User: The target is small ribosomal subunit protein bS6 from Bacillota, and the binder is a nanobody.

Target: MNKYETMFILKPELEEEAYDTLVERFKGILEGEGAEVTNVNRMGRRKLAYEVKKKFNEGYYVLFNYTGESRATDELERNFRISDDVIRYLFVKEEE

Starting design: EVQLLESGGGEVQPGGSLRLSCAASGFTSDLLLMSWYRQAPGKQREWVSTIILGVRTKYAESVKGRFTISRDNAKNTLYLQMSSLRAEDTAVYYCATSSSRNRREVSLRDPDYWGQGTLVTVKP

Backbone model:
């Protein structure tokens, strides 16, 4: 079991309902792989530090904290990669 | 090619303040995670603070409320504002980063790149 933090950035122009749907979908992906999501923080729209693909200057930031095996992180990353709405992400593995 | 250069260290009285800077150059990829570490004489290097994607800040318990990490993206420069300094804060402070190199996952324990450090001395 490992502790993870992931921050991912969604397109800034989506409706609030779309953000709700996406957050629940990604949370469900982690839970489906046996992870326990311990915190969800929807940080909202913020300016990006760098220009990202599709030339966005801002994004909608979401933070998950969770515990689980690496397969949960692997599956979530696979889903981030194929999603048209996720413009950037990073996983931070916390050492215990 | 790749360089992290710290500055702003010096001597200060207890309770004083200093601002450290770390200029990053030669990087061709995003600096997704930037950190400060410190090493006191005779001790192991310890983590101080990290900023993730320019937004998420994290601090070691020993410095919470006294230190503030920030980043100027236009200048590609990391800062550490230190206040309420104590003698136990005396150390060489290092800037460190993990750049995106085909990795989706980073660890706080093992940054890819390190600066040479800047000395902070808080007099007893």

How does this design sit on the target?

Advisor: It lies mainly against the target's strands. With each chain numbered sequentially, CDR3 residues R104 and V106 form backbone hydrogen bonds along the target strand carrying F91 and K93. In CDR2, L53 and V55 cover a patch that includes target M7, M43 and Y61, while R56 and K58 pair with acidic side chains. CDR1 meets target R88 and L90, and the framework touches the target loop at A49 and Y50.

All structures and effects here are computed predictions, not measurements.

User: What does K58->E in CDR2 do?

Advisor: The modelled interaction gets weaker. K58 forms salt bridges with target E5 and E94, whereas the glutamate has no well-defined placement. A negative charge is probably repelled by that acidic pair. The starting design remains the incumbent, the best so far.

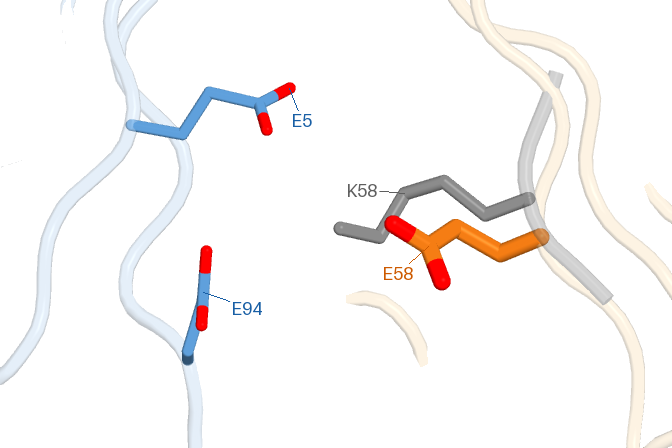
K58->E beside target E5 and E94, with the old side chain gray, the new one orange and target residues blue. Dashes in these pictures mark polar contacts in a single prediction; the text goes by what most predictions agree on, which may be fewer bonds.

User: And D30->F in CDR1?

Advisor: Predicted strength stays about the same, so the incumbent keeps D30. The mutant gives up a salt bridge with target R88 to rest its ring against target A49 and Y50, and binder I52 picks up target V92. The gains and the loss may cancel.

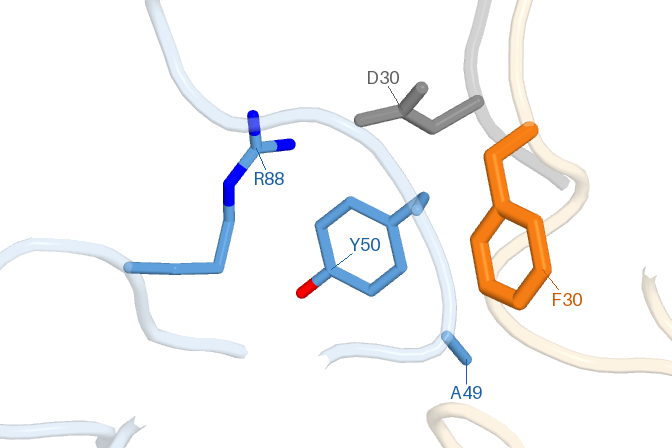
D30->F with target A49, Y50 and R88.

User: What about L53->M + R104->Y, in CDR2 and CDR3?

Advisor: The modelled interaction becomes much stronger, and this mutant is the new incumbent. Where L53 touches target M7, the longer, flexible methionine also reaches I9 and R88.

At binder position 104, arginine's salt bridges to D74 and E77 on the target helix disappear. Tyrosine instead hydrogen-bonds to D74 and lies against target E77, Y89 and F91, keeping the backbone bond to F91. Elsewhere, binder L108 adds a backbone bond to target K93, binder V55 leaves target R46, and binder E105 comes near the like-charged target D74. Both new side chains plausibly fit the surface more fully, but this mutant cannot divide the credit.

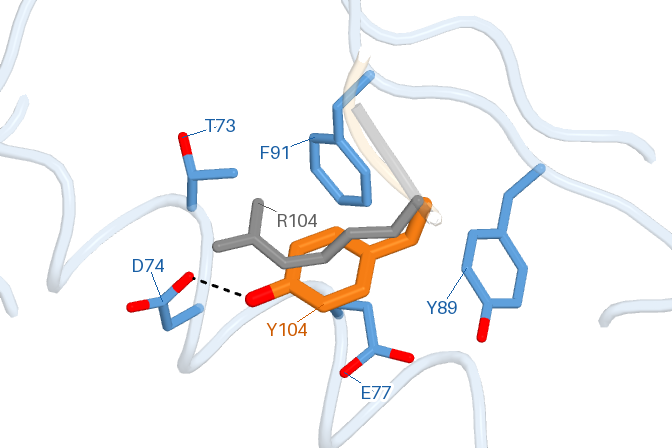
R104->Y with target T73, D74, E77, Y89 and F91.

User: How does S99->D in CDR3 fare?

Advisor: It strengthens the modelled interaction and is carried forward. Neither serine nor aspartate has a lasting contact with the target, so direct contacts do not explain the gain. Binder V55 shifts from target M7 to R46, binder L32 loses target R88, and binder E105 is no longer close to target D74. An indirect effect on loop shape is possible.

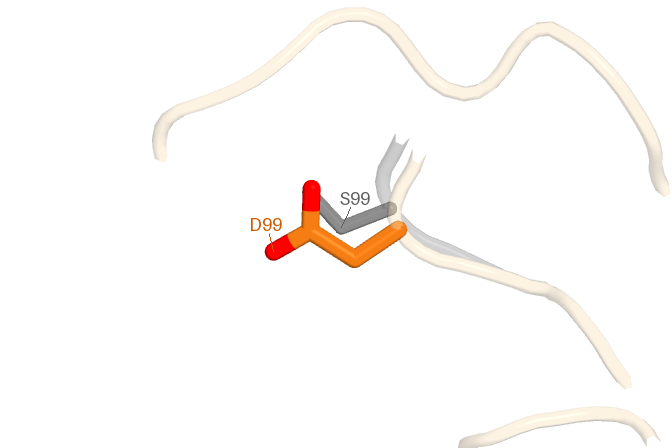
S99->D, with no target residue near enough to draw.

User: What happens with Y104->P?

Advisor: The result is a weaker modelled interaction, and Y104 stays. Proline retains the backbone bond to target F91 and still touches E77 and Y89, but loses the hydrogen bond to D74 and the packing against F91. Among other shifts, binder L108 loses its backbone bond to target K93. Proline's small ring probably cannot span the gap between helix and strand.

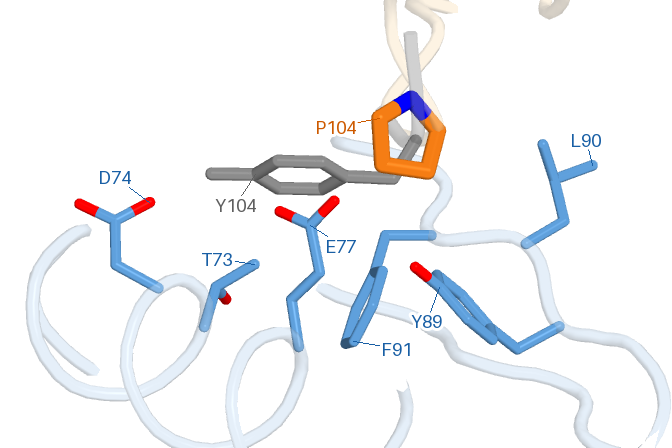
Y104->P with target D74, E77, Y89 and F91.

User: And L108->P, further along CDR3?

Advisor: The modelled interaction is essentially unchanged, and the incumbent stands. Leucine lies against target V92 and E94 and makes the backbone bond to K93. Proline keeps only the V92 contact, while binder R109 gains a salt bridge with target E95. Either that bridge compensates or this end of the backbone pairing matters little.

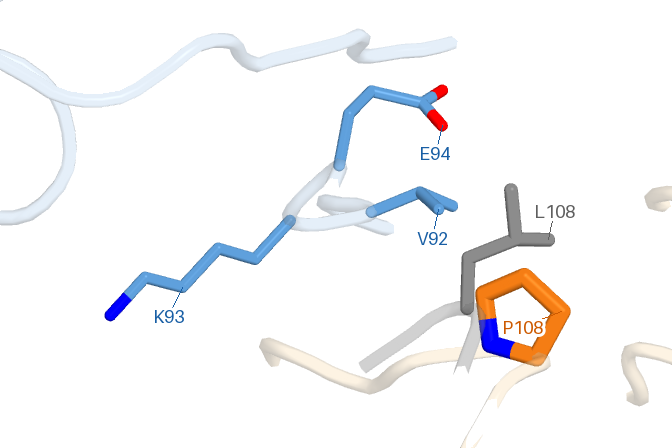
L108->P with target V92, K93 and E94.

User: What does Y104->N do?

Advisor: It weakens the modelled interaction, so tyrosine is retained. Asparagine hydrogen-bonds to target E77 and Y89 and preserves both the Y89 packing and the backbone bond. However, it misses target D74 and no longer packs against E77 or F91, and binder E105 loses target K93. New polar bonds apparently do not replace the reach and surface of the tyrosine ring.

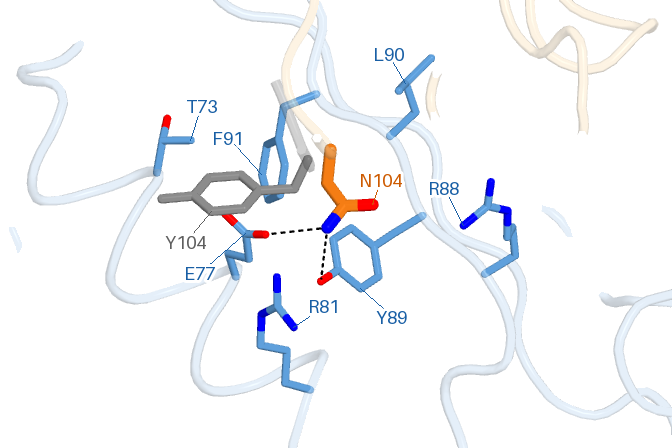
Y104->N with target T73, E77, Y89 and F91.

User: How about L33->F in CDR1?

Advisor: This mutant has a weaker modelled interaction and is set aside. Leucine sits against target V92, whereas phenylalanine only grazes L90. Binder R56 also stops packing against target E5, and binder L108 loses its backbone bond. The larger, rigid ring may fit poorly here and disturb its surroundings.

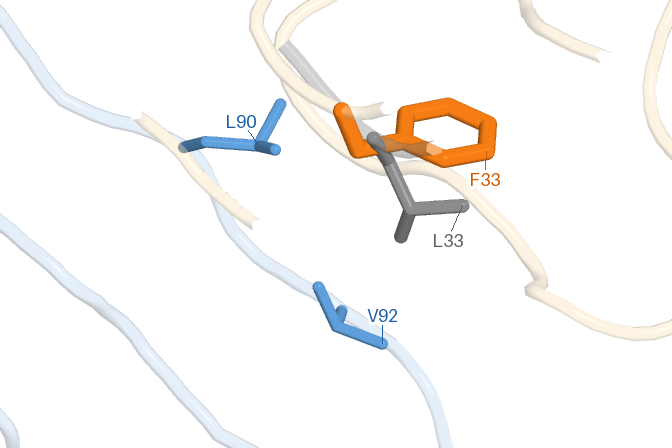
L33->F with target L90 and V92.

User: And E105->W in CDR3?

Advisor: The modelled interaction weakens, leaving E105 in place. Tryptophan touches target F91 and K93 just as glutamate does, so the differences lie elsewhere. CDR1 gains contacts with target Y50 and R88, but binder V55, R56 and Y104 lose packing against target R46, E5 and Y89, respectively. The added bulk may nudge the binder into a less favorable position.

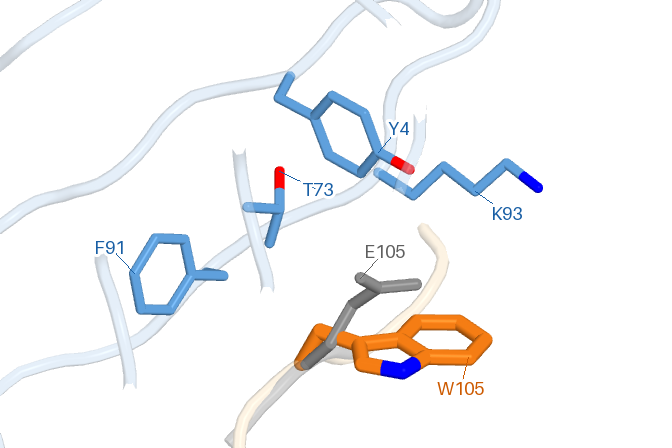
E105->W with target Y4, T73, F91 and K93.

User: What comes of K58->R?

Advisor: There is no real change in the modelled interaction, and lysine stays. Arginine makes the same salt bridges with target E5 and E94. Taken with the glutamate mutant, this suggests that positive charge matters more here than the shape carrying it.

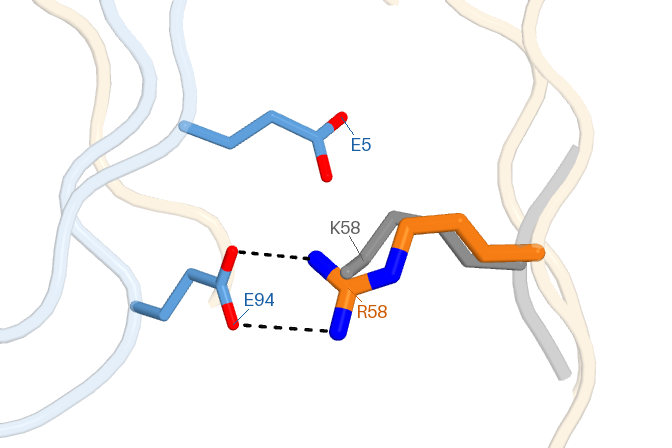
K58->R with target E5 and E94.

User: What about L32->V + V106->A, in CDR1 and CDR3?

Advisor: Together they make the modelled interaction weaker, and neither is kept. In the incumbent, both side chains rest on target L90. V32 still does, but A106 loses that contact while holding its backbone bonds to target F91 and K93. The backbone bond from binder L108 goes too. Thinner hydrophobic cover over L90 is a likely cause, though neither mutation can be blamed alone.

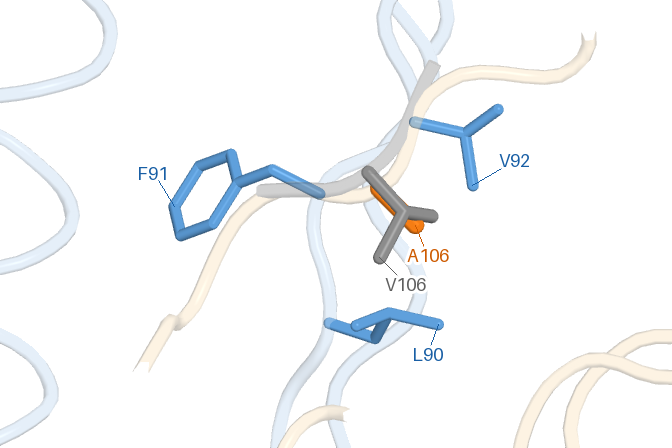
V106->A with target L90, F91 and V92.

User: How does Y104->H compare with the incumbent?

Advisor: Its modelled interaction is weaker, so the incumbent holds. Histidine hydrogen-bonds to target E77, touches Y89 and keeps the backbone bond. Like proline and asparagine, though, it lacks the bond to target D74 and the packing against F91. A smaller aromatic ring seems insufficient, which points to tyrosine's combination of length, surface and hydroxyl group.

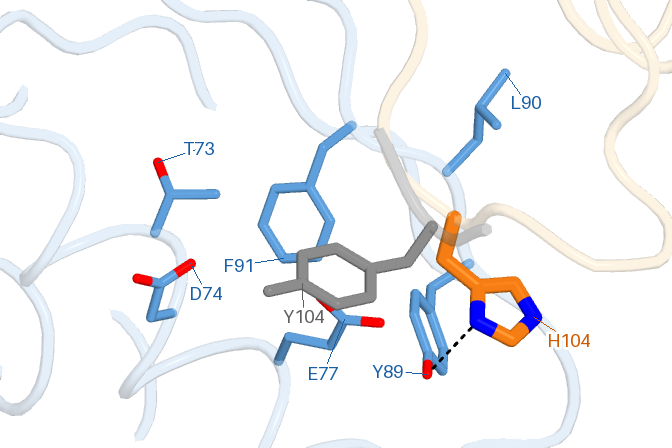
Y104->H with target D74, E77, Y89 and F91.

User: And E105->V?

Advisor: The modelled interaction holds about level, and the mutation is not adopted. Valine keeps target F91 but lets go of K93. Binder L32, L33 and V106 gain contacts with target R88, L90 and V92, respectively, while binder Y104 loses target Y89. The charge at 105 therefore looks dispensable. Tryptophan also costs the Y89 contact, so that loss alone is unlikely to explain its result.

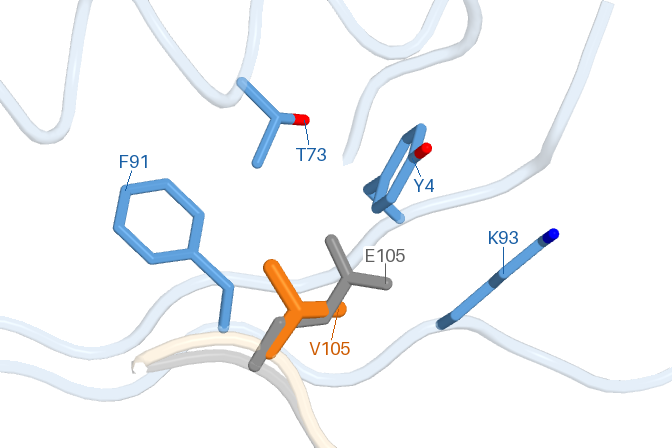
E105->V with target Y4, T73, F91 and K93.

User: What does M53->L in CDR2 do?

Advisor: Returning to leucine weakens the modelled interaction, so M53 remains. Leucine touches target M7, I9 and R88, but methionine extends to Y89 and L90 as well. This isolates one half of the earlier L53->M + R104->Y pair: methionine contributes in its own right, probably because its unbranched chain reaches further across the strands.

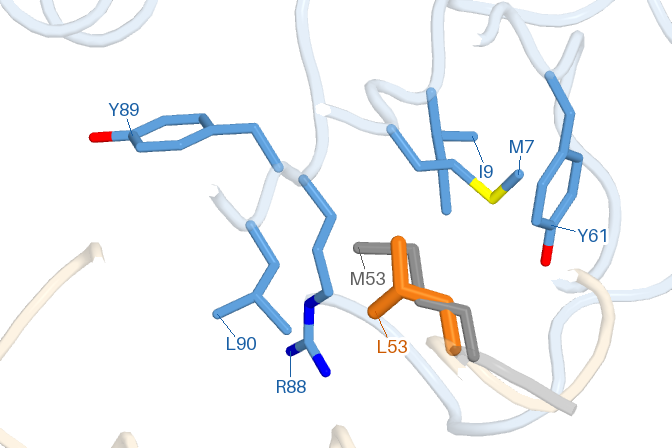
M53->L with target M7, I9, R88, Y89 and L90.

User: How about S107->F in CDR3?

Advisor: The modelled interaction gets stronger, making this mutant the incumbent. Serine only brushes target K93, whereas phenylalanine packs against it. Lysine has a long hydrocarbon stem below its charged tip, which plausibly offers the ring a nonpolar surface.

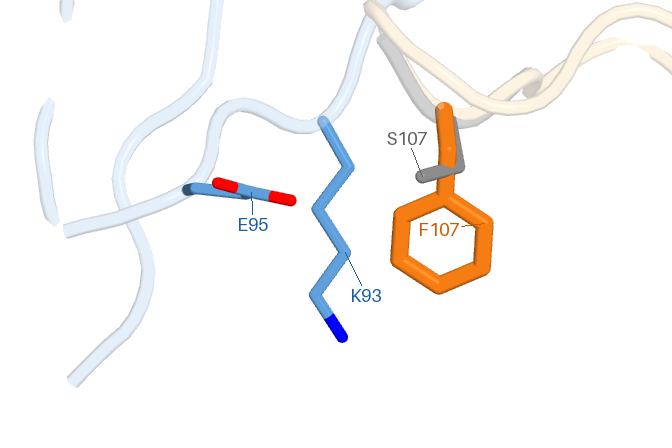
S107->F with target K93 and E95.

User: And S29->F in CDR1?

Advisor: Here the modelled interaction gets weaker, and S29 is retained. Serine lightly touches target Y50 and R88, while phenylalanine finds no consistent partner. So small a change in contacts does not clearly explain the result.

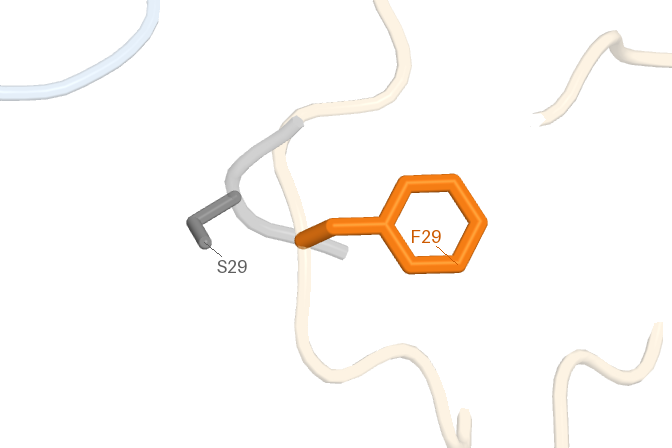
S29->F, with no target residue near enough to draw.

User: Which design ranks best overall?

Advisor: The one carrying L53->M + S99->D + R104->Y + S107->F, whose modelled interaction is much stronger than the starting design's.

Best design: EVQLLESGGGEVQPGGSLRLSCAASGFTSDLLLMSWYRQAPGKQREWVSTIIMGVRTKYAESVKGRFTISRDNAKNTLYLQMSSLRAEDTAVYYCATSDSRNRYEVFLRDPDYWGQGTLVTVKP

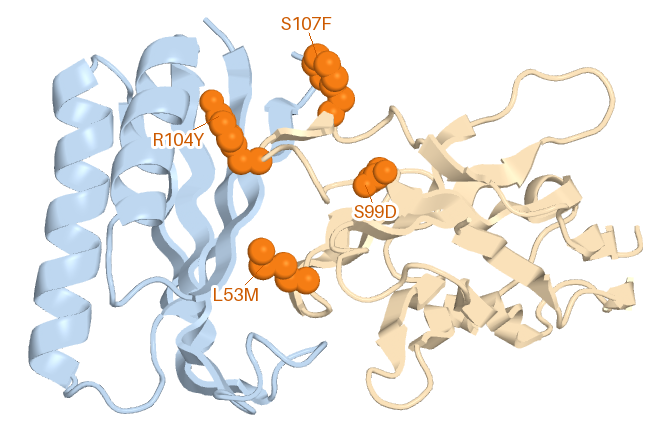
The whole final complex, with the target pale blue, the binder pale orange and side chains that differ from the start as orange spheres.

User: What does this target want from a binder?

Advisor: The predictions favor a CDR3 that pairs its backbone with target F91 and K93 and adds side-chain packing around that strand. Tyrosine suits binder position 104, linking D74 and E77 on the target helix to Y89 and F91, and phenylalanine suits 107, against target K93. Aspartate is preferred to serine at 99, for no reason evident in its own contacts.

Across the strands, they favor a long, flexible hydrophobic residue, methionine, at binder position 53, with aliphatic L32, L33 and V106 covering target L90 and V92. Position 58 calls for lysine or arginine facing target E5 and E94, alongside the salt bridge from binder R56 to E5.

They disfavor glutamate at 58, proline, asparagine or histidine at 104, and shrinking 32 and 106 together. Large rings depend on location: phenylalanine is tolerated at 30, but phenylalanine at 29 or 33 and tryptophan at 105 each weaken the modelled interaction.